The target is the head-to-tail stopper.

Target sequence: MPLGYTTRIEIVKPGRKTDPYNPGGAVLDWSPEAVTVVPVERLVSVQPNAQTETADHRVLLTSGWLLVTPPGMDLPLSAIDRVRFAGREVQVDGDVARWPHPTKPGGVHHVEAQLTAVSG

Starting binder sequence: ELVLNMKQPLSPIMQEYVEDVLDAIDKKYLPELGKEAREIRAKFLRKHIKMLRVRQKDGKTLYRIRFKNGVERDFYLDNQ

Co-folded model of the target and the binder:
Amino acid sequence: MPLGYTTRIEIVKPGRKTDPYNPGGAVLDWSPEAVTVVPVERLVSVQPNAQTETADHRVLLTSGWLLVTPPGMDLPLSAIDRVRFAGREVQVDGDVARWPHPTKPGGVHHVEAQLTAVSG
Amino acid sequence: ELVLNMKQPLSPIMQEYVEDVLDAIDKKYLPELGKEAREIRAKFLRKHIKMLRVRQKDGKTLYRIRFKNGVERDFYLDNQ
């Protein structure tokens, strides 16, 4: 049976801070006092990426997840944000895909984003 | 620009998306088709698509579809 949309998430938006050795530049600030945490009211799907087994190989483990919204749901997620779910915080890997709705003006059919462990 | 490369089986949501796109295209370009014929045709054509590109510009959406036999077609929907 296909899995439904059962995952509560939060979107973590970073703050900005000035680099004292490059005052014209800004870097992301992930400290608790700088971030904005946006709870998402509707449930989404967050599933581990499939472990791929070939006939000749052991499982190729991935440390990633696929976030998918239900049809008709947009998400205020940007590629620099992080996502919290199930007690973990992960980052977006690549772009956030907003698939345009083919029949609803200005609409989003659904959102997909690859998620990966926060890199140090 | 969004690109769906169909080297791997599509997730259920992406299958639904592609079929909805094909239905909307048929409504515009083959308006004589009835609903049942469009649904059957969308399910058939989805299995023969190699790549779908979606681009939005100036309030219009361009769908570029490459089929597994190498044919490539552009479809414009005025849904924006």

All structures and outcomes described here are computed predictions about the binding interface, not measurements.

## Mutant 1: Position 16

Changing the binder's glutamate 16 to arginine is predicted to enhance affinity. On the first helix, Glu16 only grazes target Pro71 and His109, whereas Arg16 rests against Pro71, perhaps because its longer side chain reaches the ring more easily. Binder Leu77 also gains contact with target Pro102. This mutant becomes the current lead.

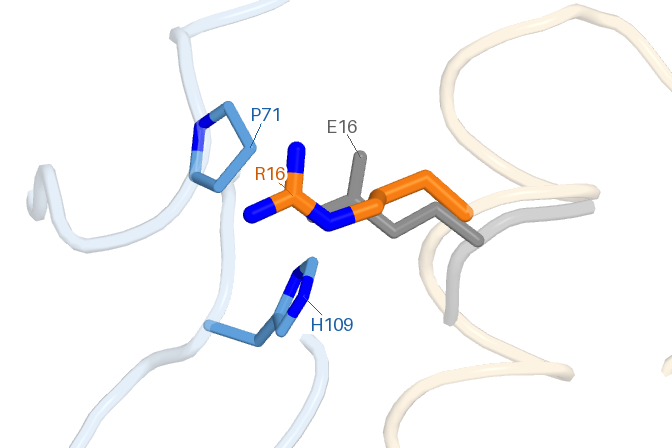
Glutamate 16 to arginine, with the old side chain in gray, the new one in orange, and target Pro71 and His109 in blue. Each close-up shows one of several predicted models, with close polar atoms joined by dashes; the description keeps to bonds found in a majority of the models.

## Mutant 2: Position 24

Modeling suggests that changing alanine 24 to serine costs the binder affinity. Both side chains sit against target Pro102 from the first helix, so the likely difficulty is placing a polar hydroxyl beside a nonpolar ring. Ala24 stays.

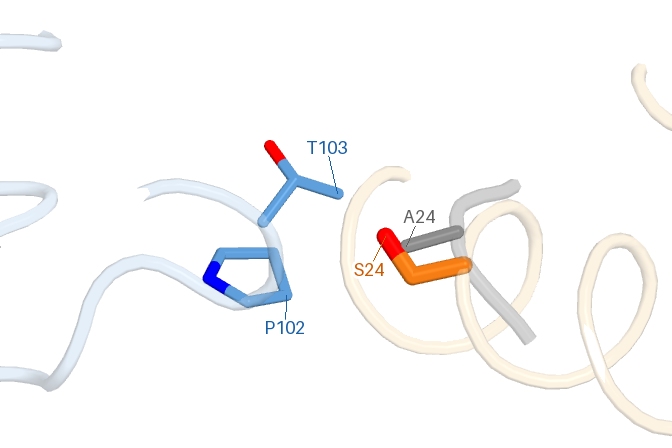
Alanine 24 to serine, beside target Pro102 and Thr103.

## Mutant 3: Position 24

For alanine 24 to aspartate, the prediction is much worse binding. Ala24 lies against target Pro102, but the mutant cannot be placed reliably, leaving no new contacts to interpret. Burying a charge there plausibly costs even more than burying a hydroxyl. The substitution is dropped.

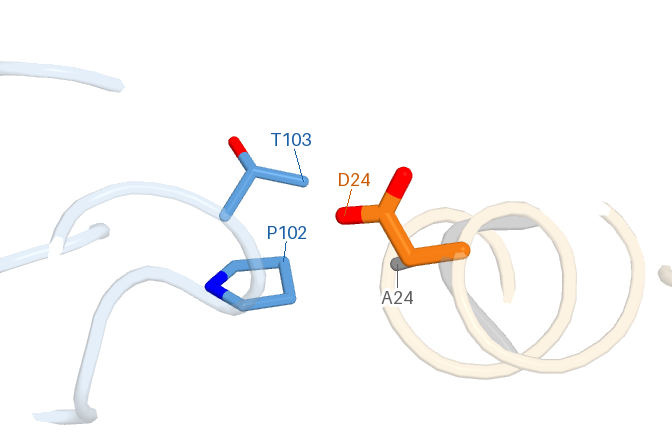
Alanine 24 to aspartate, with target Pro102 and Thr103.

## Mutant 4: Position 2

Changing leucine 2 to isoleucine is expected to make the design bind better. Leu2, on the first strand, touches target Trp99, while Ile2 has no consistent contact with the target. The contacts do not explain the gain. Ile2 joins Arg16 in the current lead.

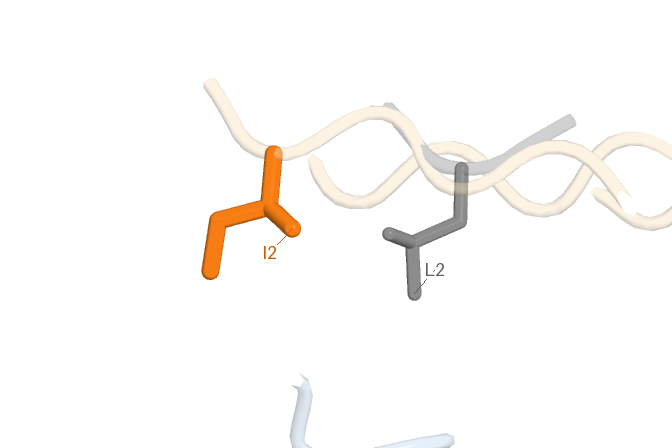
Leucine 2 to isoleucine, with the old binder superimposed on the new pose and no target residue near enough to draw.

## Mutant 5: Positions 16 and 39

This mutant combines arginine 16 to glutamate with glutamate 39 to isoleucine, and it is predicted to bind more weakly than the current lead. Glu16 only brushes target Pro71 and His109, and binder Asp20 stops packing against His109. Position 39, on the second helix, makes no stable target contact with either side chain. The contacts cast suspicion on position 16, but this pair alone cannot separate the effects. Neither substitution is kept.

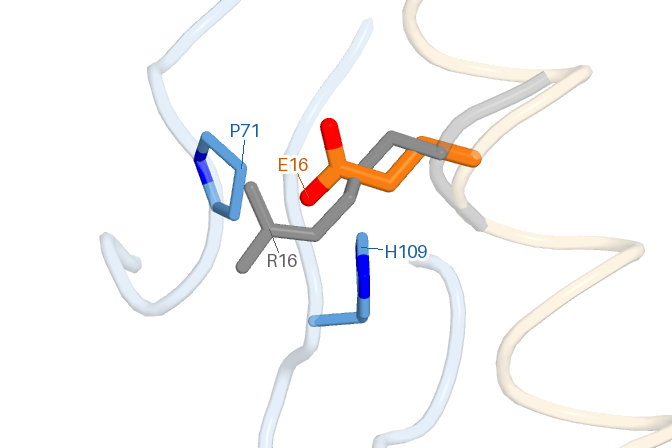
Arginine 16 to glutamate, near target Pro71 and His109.

## Mutant 6: Position 4

With leucine 4 to arginine, computed binding comes out about equal to that of the current lead. On the first strand, Arg4 preserves leucine's contact with target Trp99, reaches target Ala97 and forms a salt bridge with target Asp95. The cost of pulling water away from the charges may cancel the benefit of pairing them. Leu4 stays.

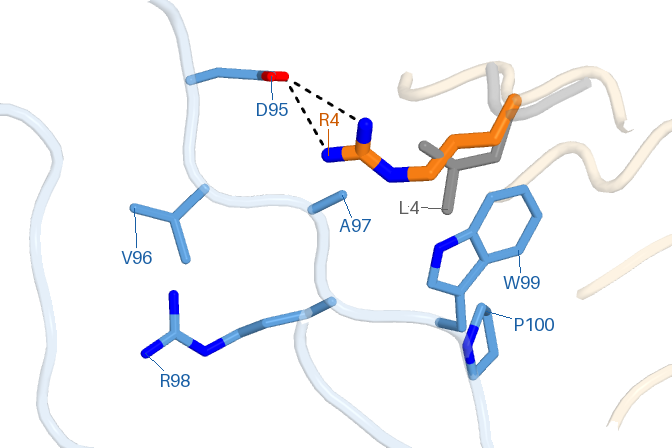
Leucine 4 to arginine, alongside target residues Asp95 through Pro100.

## Mutant 7: Position 16

On its own, the arginine 16 to glutamate substitution greatly reduces predicted affinity. Close packing with target Pro71 fades to a glancing touch, supporting the idea that arginine's reach matters. The loss exceeds that of mutant 5, so Ile39 may have softened it, although no contact shows how. Arg16 is retained.

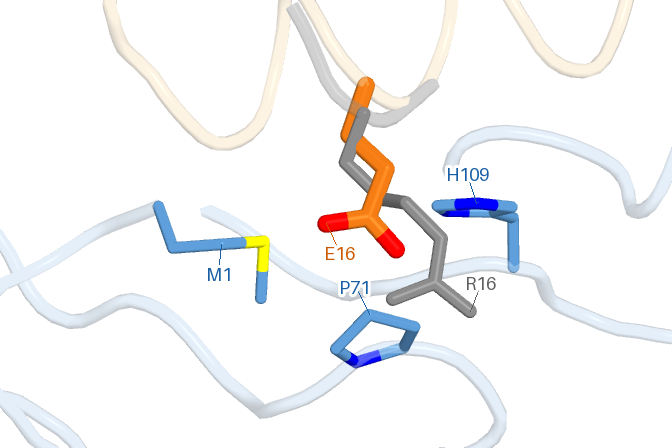
Arginine 16 to glutamate, with target Met1, Pro71 and His109.

## Mutant 8: Position 56

Modeling suggests that the binder loses affinity on changing glutamine 56 to leucine. Either residue meets target Pro100 from the second strand, but the surroundings shift. Binder Ile2 gains contact with target Trp99 as binder Val54 loses it, and binder Thr61 leaves Pro100. The branched leucine may disturb how the strands sit on the target. Gln56 stays.

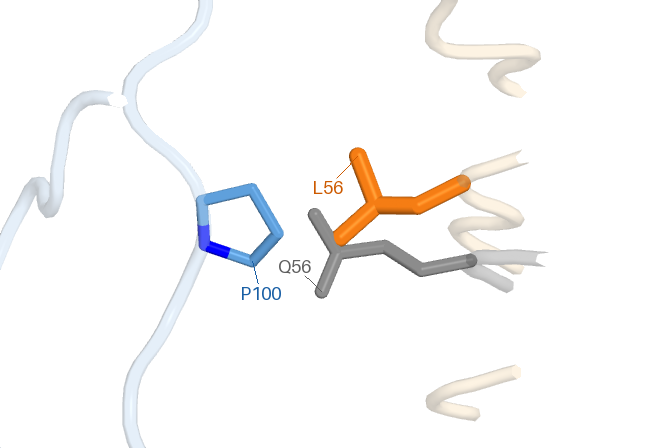
Glutamine 56 to leucine, next to target Pro100.

## Mutant 9: Position 17

For tyrosine 17 to phenylalanine, the computed verdict is far weaker binding. From the first helix, Tyr17 nestles among target Trp99, Pro100, His109 and His110 and hydrogen bonds to the Pro100 backbone. Phenylalanine lacks the hydroxyl for that bond and touches only Trp99 and His109. Binder Ile2, Val54 and Thr61 change contacts as in mutant 8. The hydroxyl appears to help anchor the ring, and Tyr17 is kept.

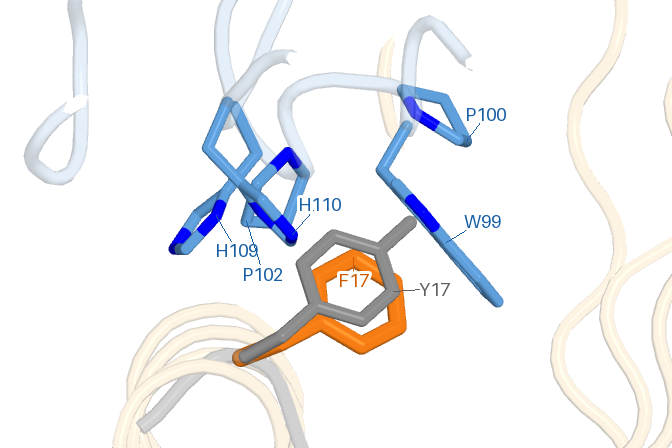
Tyrosine 17 to phenylalanine, among target Trp99, Pro100, Pro102, His109 and His110.

## Mutant 10: Positions 14 and 56

Together, methionine 14 to isoleucine and glutamine 56 to leucine are expected to make the design bind much worse. Ile14, on the first helix, still meets target Trp99, and Leu56 still meets target Pro100. Binder Ile2 gains Trp99, but binder Tyr17, Val54 and Leu77 lose their packing against target Pro100, Trp99 and Pro102, respectively.

Leu56 alone is less damaging, so Ile14 seems to add to the loss, perhaps because branching near the backbone fits less well than flexible methionine. Both substitutions are discarded.

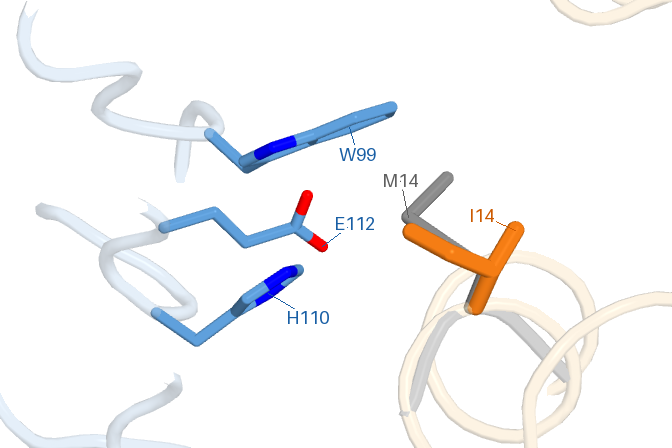
Methionine 14 to isoleucine, with target Trp99, His110 and Glu112.

## Mutant 11: Position 79

The asparagine 79 to alanine mutant is predicted to bind neither more strongly nor more weakly than the current lead. This loop position has no lasting target contact before or after, which fits the neutral result. Binder Met14 picks up contact with target Glu112 without evident benefit. Asn79 stays.

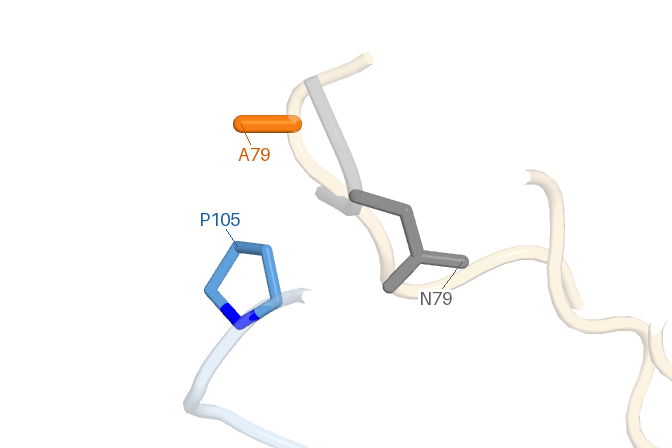
Asparagine 79 to alanine, near target Pro105.

## Mutant 12: Position 77

With leucine 77 to phenylalanine, modeled binding comes out far weaker than for the current lead. Leu77, on the fourth strand, rests against target Pro102, which Phe77 only skims. Binder Val54 also loses target Trp99, and binder Thr61 loses target Pro100. The rigid ring probably fits poorly and unsettles the nearby strands. The substitution is dropped.

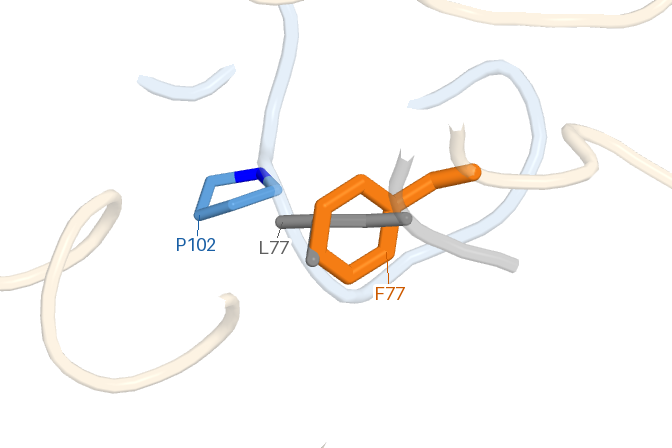
Leucine 77 to phenylalanine, beside target Pro102.

## Mutant 13: Position 17

The tyrosine 17 to tryptophan substitution sharply reduces predicted affinity. Trp17 keeps all of tyrosine's partners, including the hydrogen bond to the target's Pro100 backbone. Elsewhere, binder Ile2 gains target Trp99 and Pro100, and binder Tyr63 bonds to the target's Pro102 backbone. However, binder Leu4 and Val54 lose Trp99, and binder Ala24 loses Pro102. The larger ring seems to hold its place at its neighbors' expense, so Tyr17 remains.

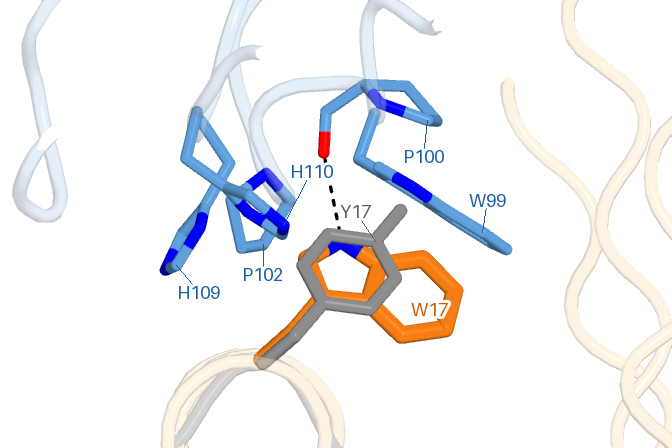
Tyrosine 17 to tryptophan, among target Trp99, Pro100, Pro102, His109 and His110.

## Mutant 14: Positions 67 and 77

Modeling suggests that, with phenylalanine 67 to tyrosine and leucine 77 to glutamine, the binder gains affinity. Position 67, on the third strand, has no persistent target contact in either form. Gln77 trades leucine's packing against target Pro102 for hydrogen bonds to the backbone of target His101 and Pro102. Binder Asn79 now touches target Gly106 and bonds to its backbone.

An amide can both donate and accept hydrogen bonds, which plausibly suits this target loop. Neither substitution is tested alone, though, so the gain belongs to the pair. Both enter the current lead.

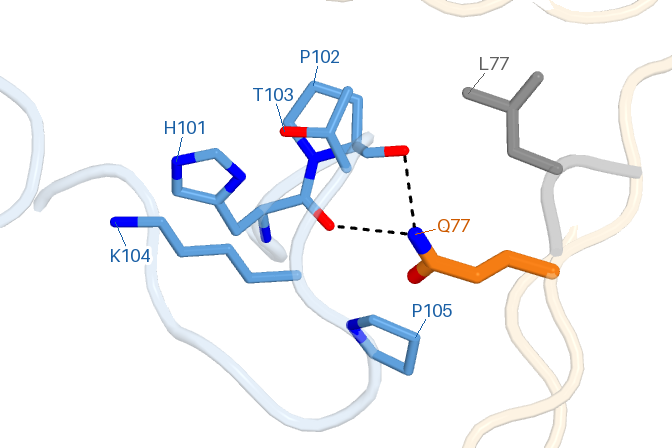
Leucine 77 to glutamine, along target residues His101 through Pro105.

## Mutant 15: Position 14

For methionine 14 to phenylalanine, the prediction is worse binding. Both side chains lie against target Trp99, so the contacts do not reveal the cause. As with isoleucine, a stiffer side chain may adapt less well to the tryptophan surface. Met14 stays.

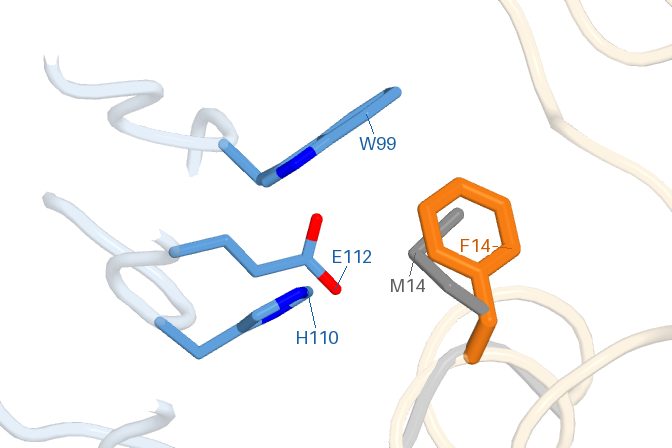
Methionine 14 to phenylalanine, with target Trp99, His110 and Glu112.

## Mutant 16: Positions 24 and 54

Changing alanine 24 to glutamate and valine 54 to tyrosine is expected to make the design bind far worse. Glu24 keeps alanine's contact with target Pro102 and adds target Thr103. On the second strand, Tyr54 keeps valine's contact with target Pro100, loses target Trp99 and bonds to the target's His101 backbone.

Binder Ile2 gains Trp99 and Pro100, and binder Tyr63 bonds to the Pro102 backbone, but binder Tyr17, Gln56 and Thr61 all stop packing against Pro100. Charge at position 24, bulk at position 54 or both could be responsible. Neither substitution is kept.

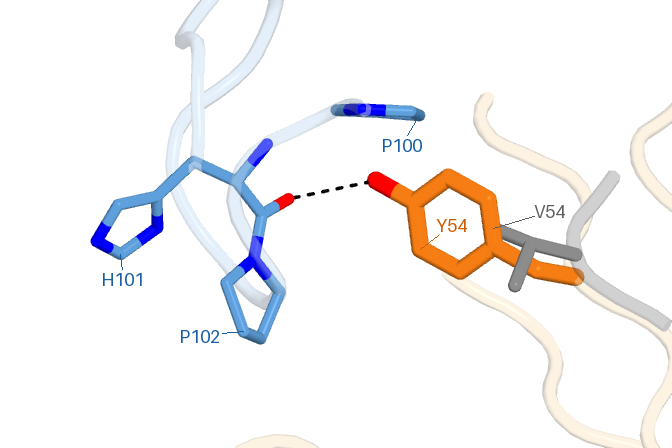
Valine 54 to tyrosine, with the old binder superimposed on the new pose, beside target Pro100, His101 and Pro102.

## The resulting design

The best design is mutant 14, which is predicted to bind far better than the starting binder. It carries leucine 2 to isoleucine, glutamate 16 to arginine, phenylalanine 67 to tyrosine and leucine 77 to glutamine.

Final binder sequence: EIVLNMKQPLSPIMQRYVEDVLDAIDKKYLPELGKEAREIRAKFLRKHIKMLRVRQKDGKTLYRIRYKNGVERDFYQDNQ

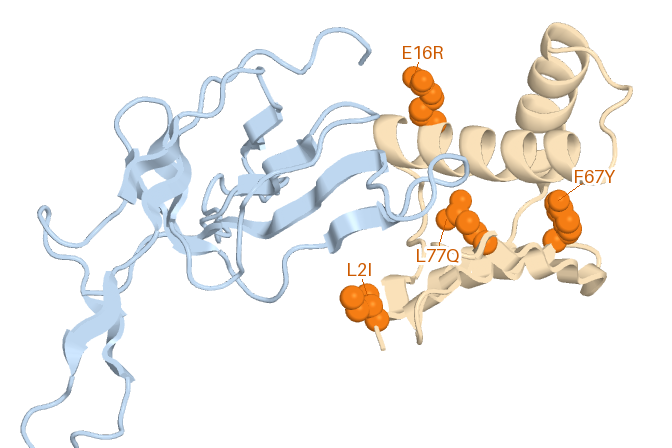
The final complex, with the target in pale blue, the binder in pale orange and the side chains that differ from the start as orange spheres.

## What this target wants from a binder

The confidently modeled interface centers on target Trp99, Pro100 and Pro102, along with His109, His110 and Pro71. On the binder's first helix, the predictions favor flexible methionine at 14, long arginine at 16 and small, nonpolar alanine at 24. At 17 they strongly favor tyrosine, which offers a ring and a hydrogen bond donor without tryptophan's bulk. Binder Ile13 and Val21 add nonpolar packing and Asp20 bonds to target His109, though these positions are never varied.

On the binder's strands, the favored design holds Leu4 and Val54 against target Trp99, and Gln56 and Thr61 against target Pro100. The polar side chains of binder Tyr63, Gln77 and Asn79 suit the target loop, whose backbone these residues bond to. Gln77 is favored in combination with Tyr67, and Ile2 is favored without any clear contact to account for it.

The predictions argue against polar or acidic residues at binder position 24, glutamate at 16, phenylalanine or tryptophan at 17, leucine at 56, phenylalanine at 14 or 77, and probably isoleucine at 14. They do not reward every added salt bridge or hydrogen bond, and they favor new polar contacts that leave the packing around target Trp99 and Pro100 intact.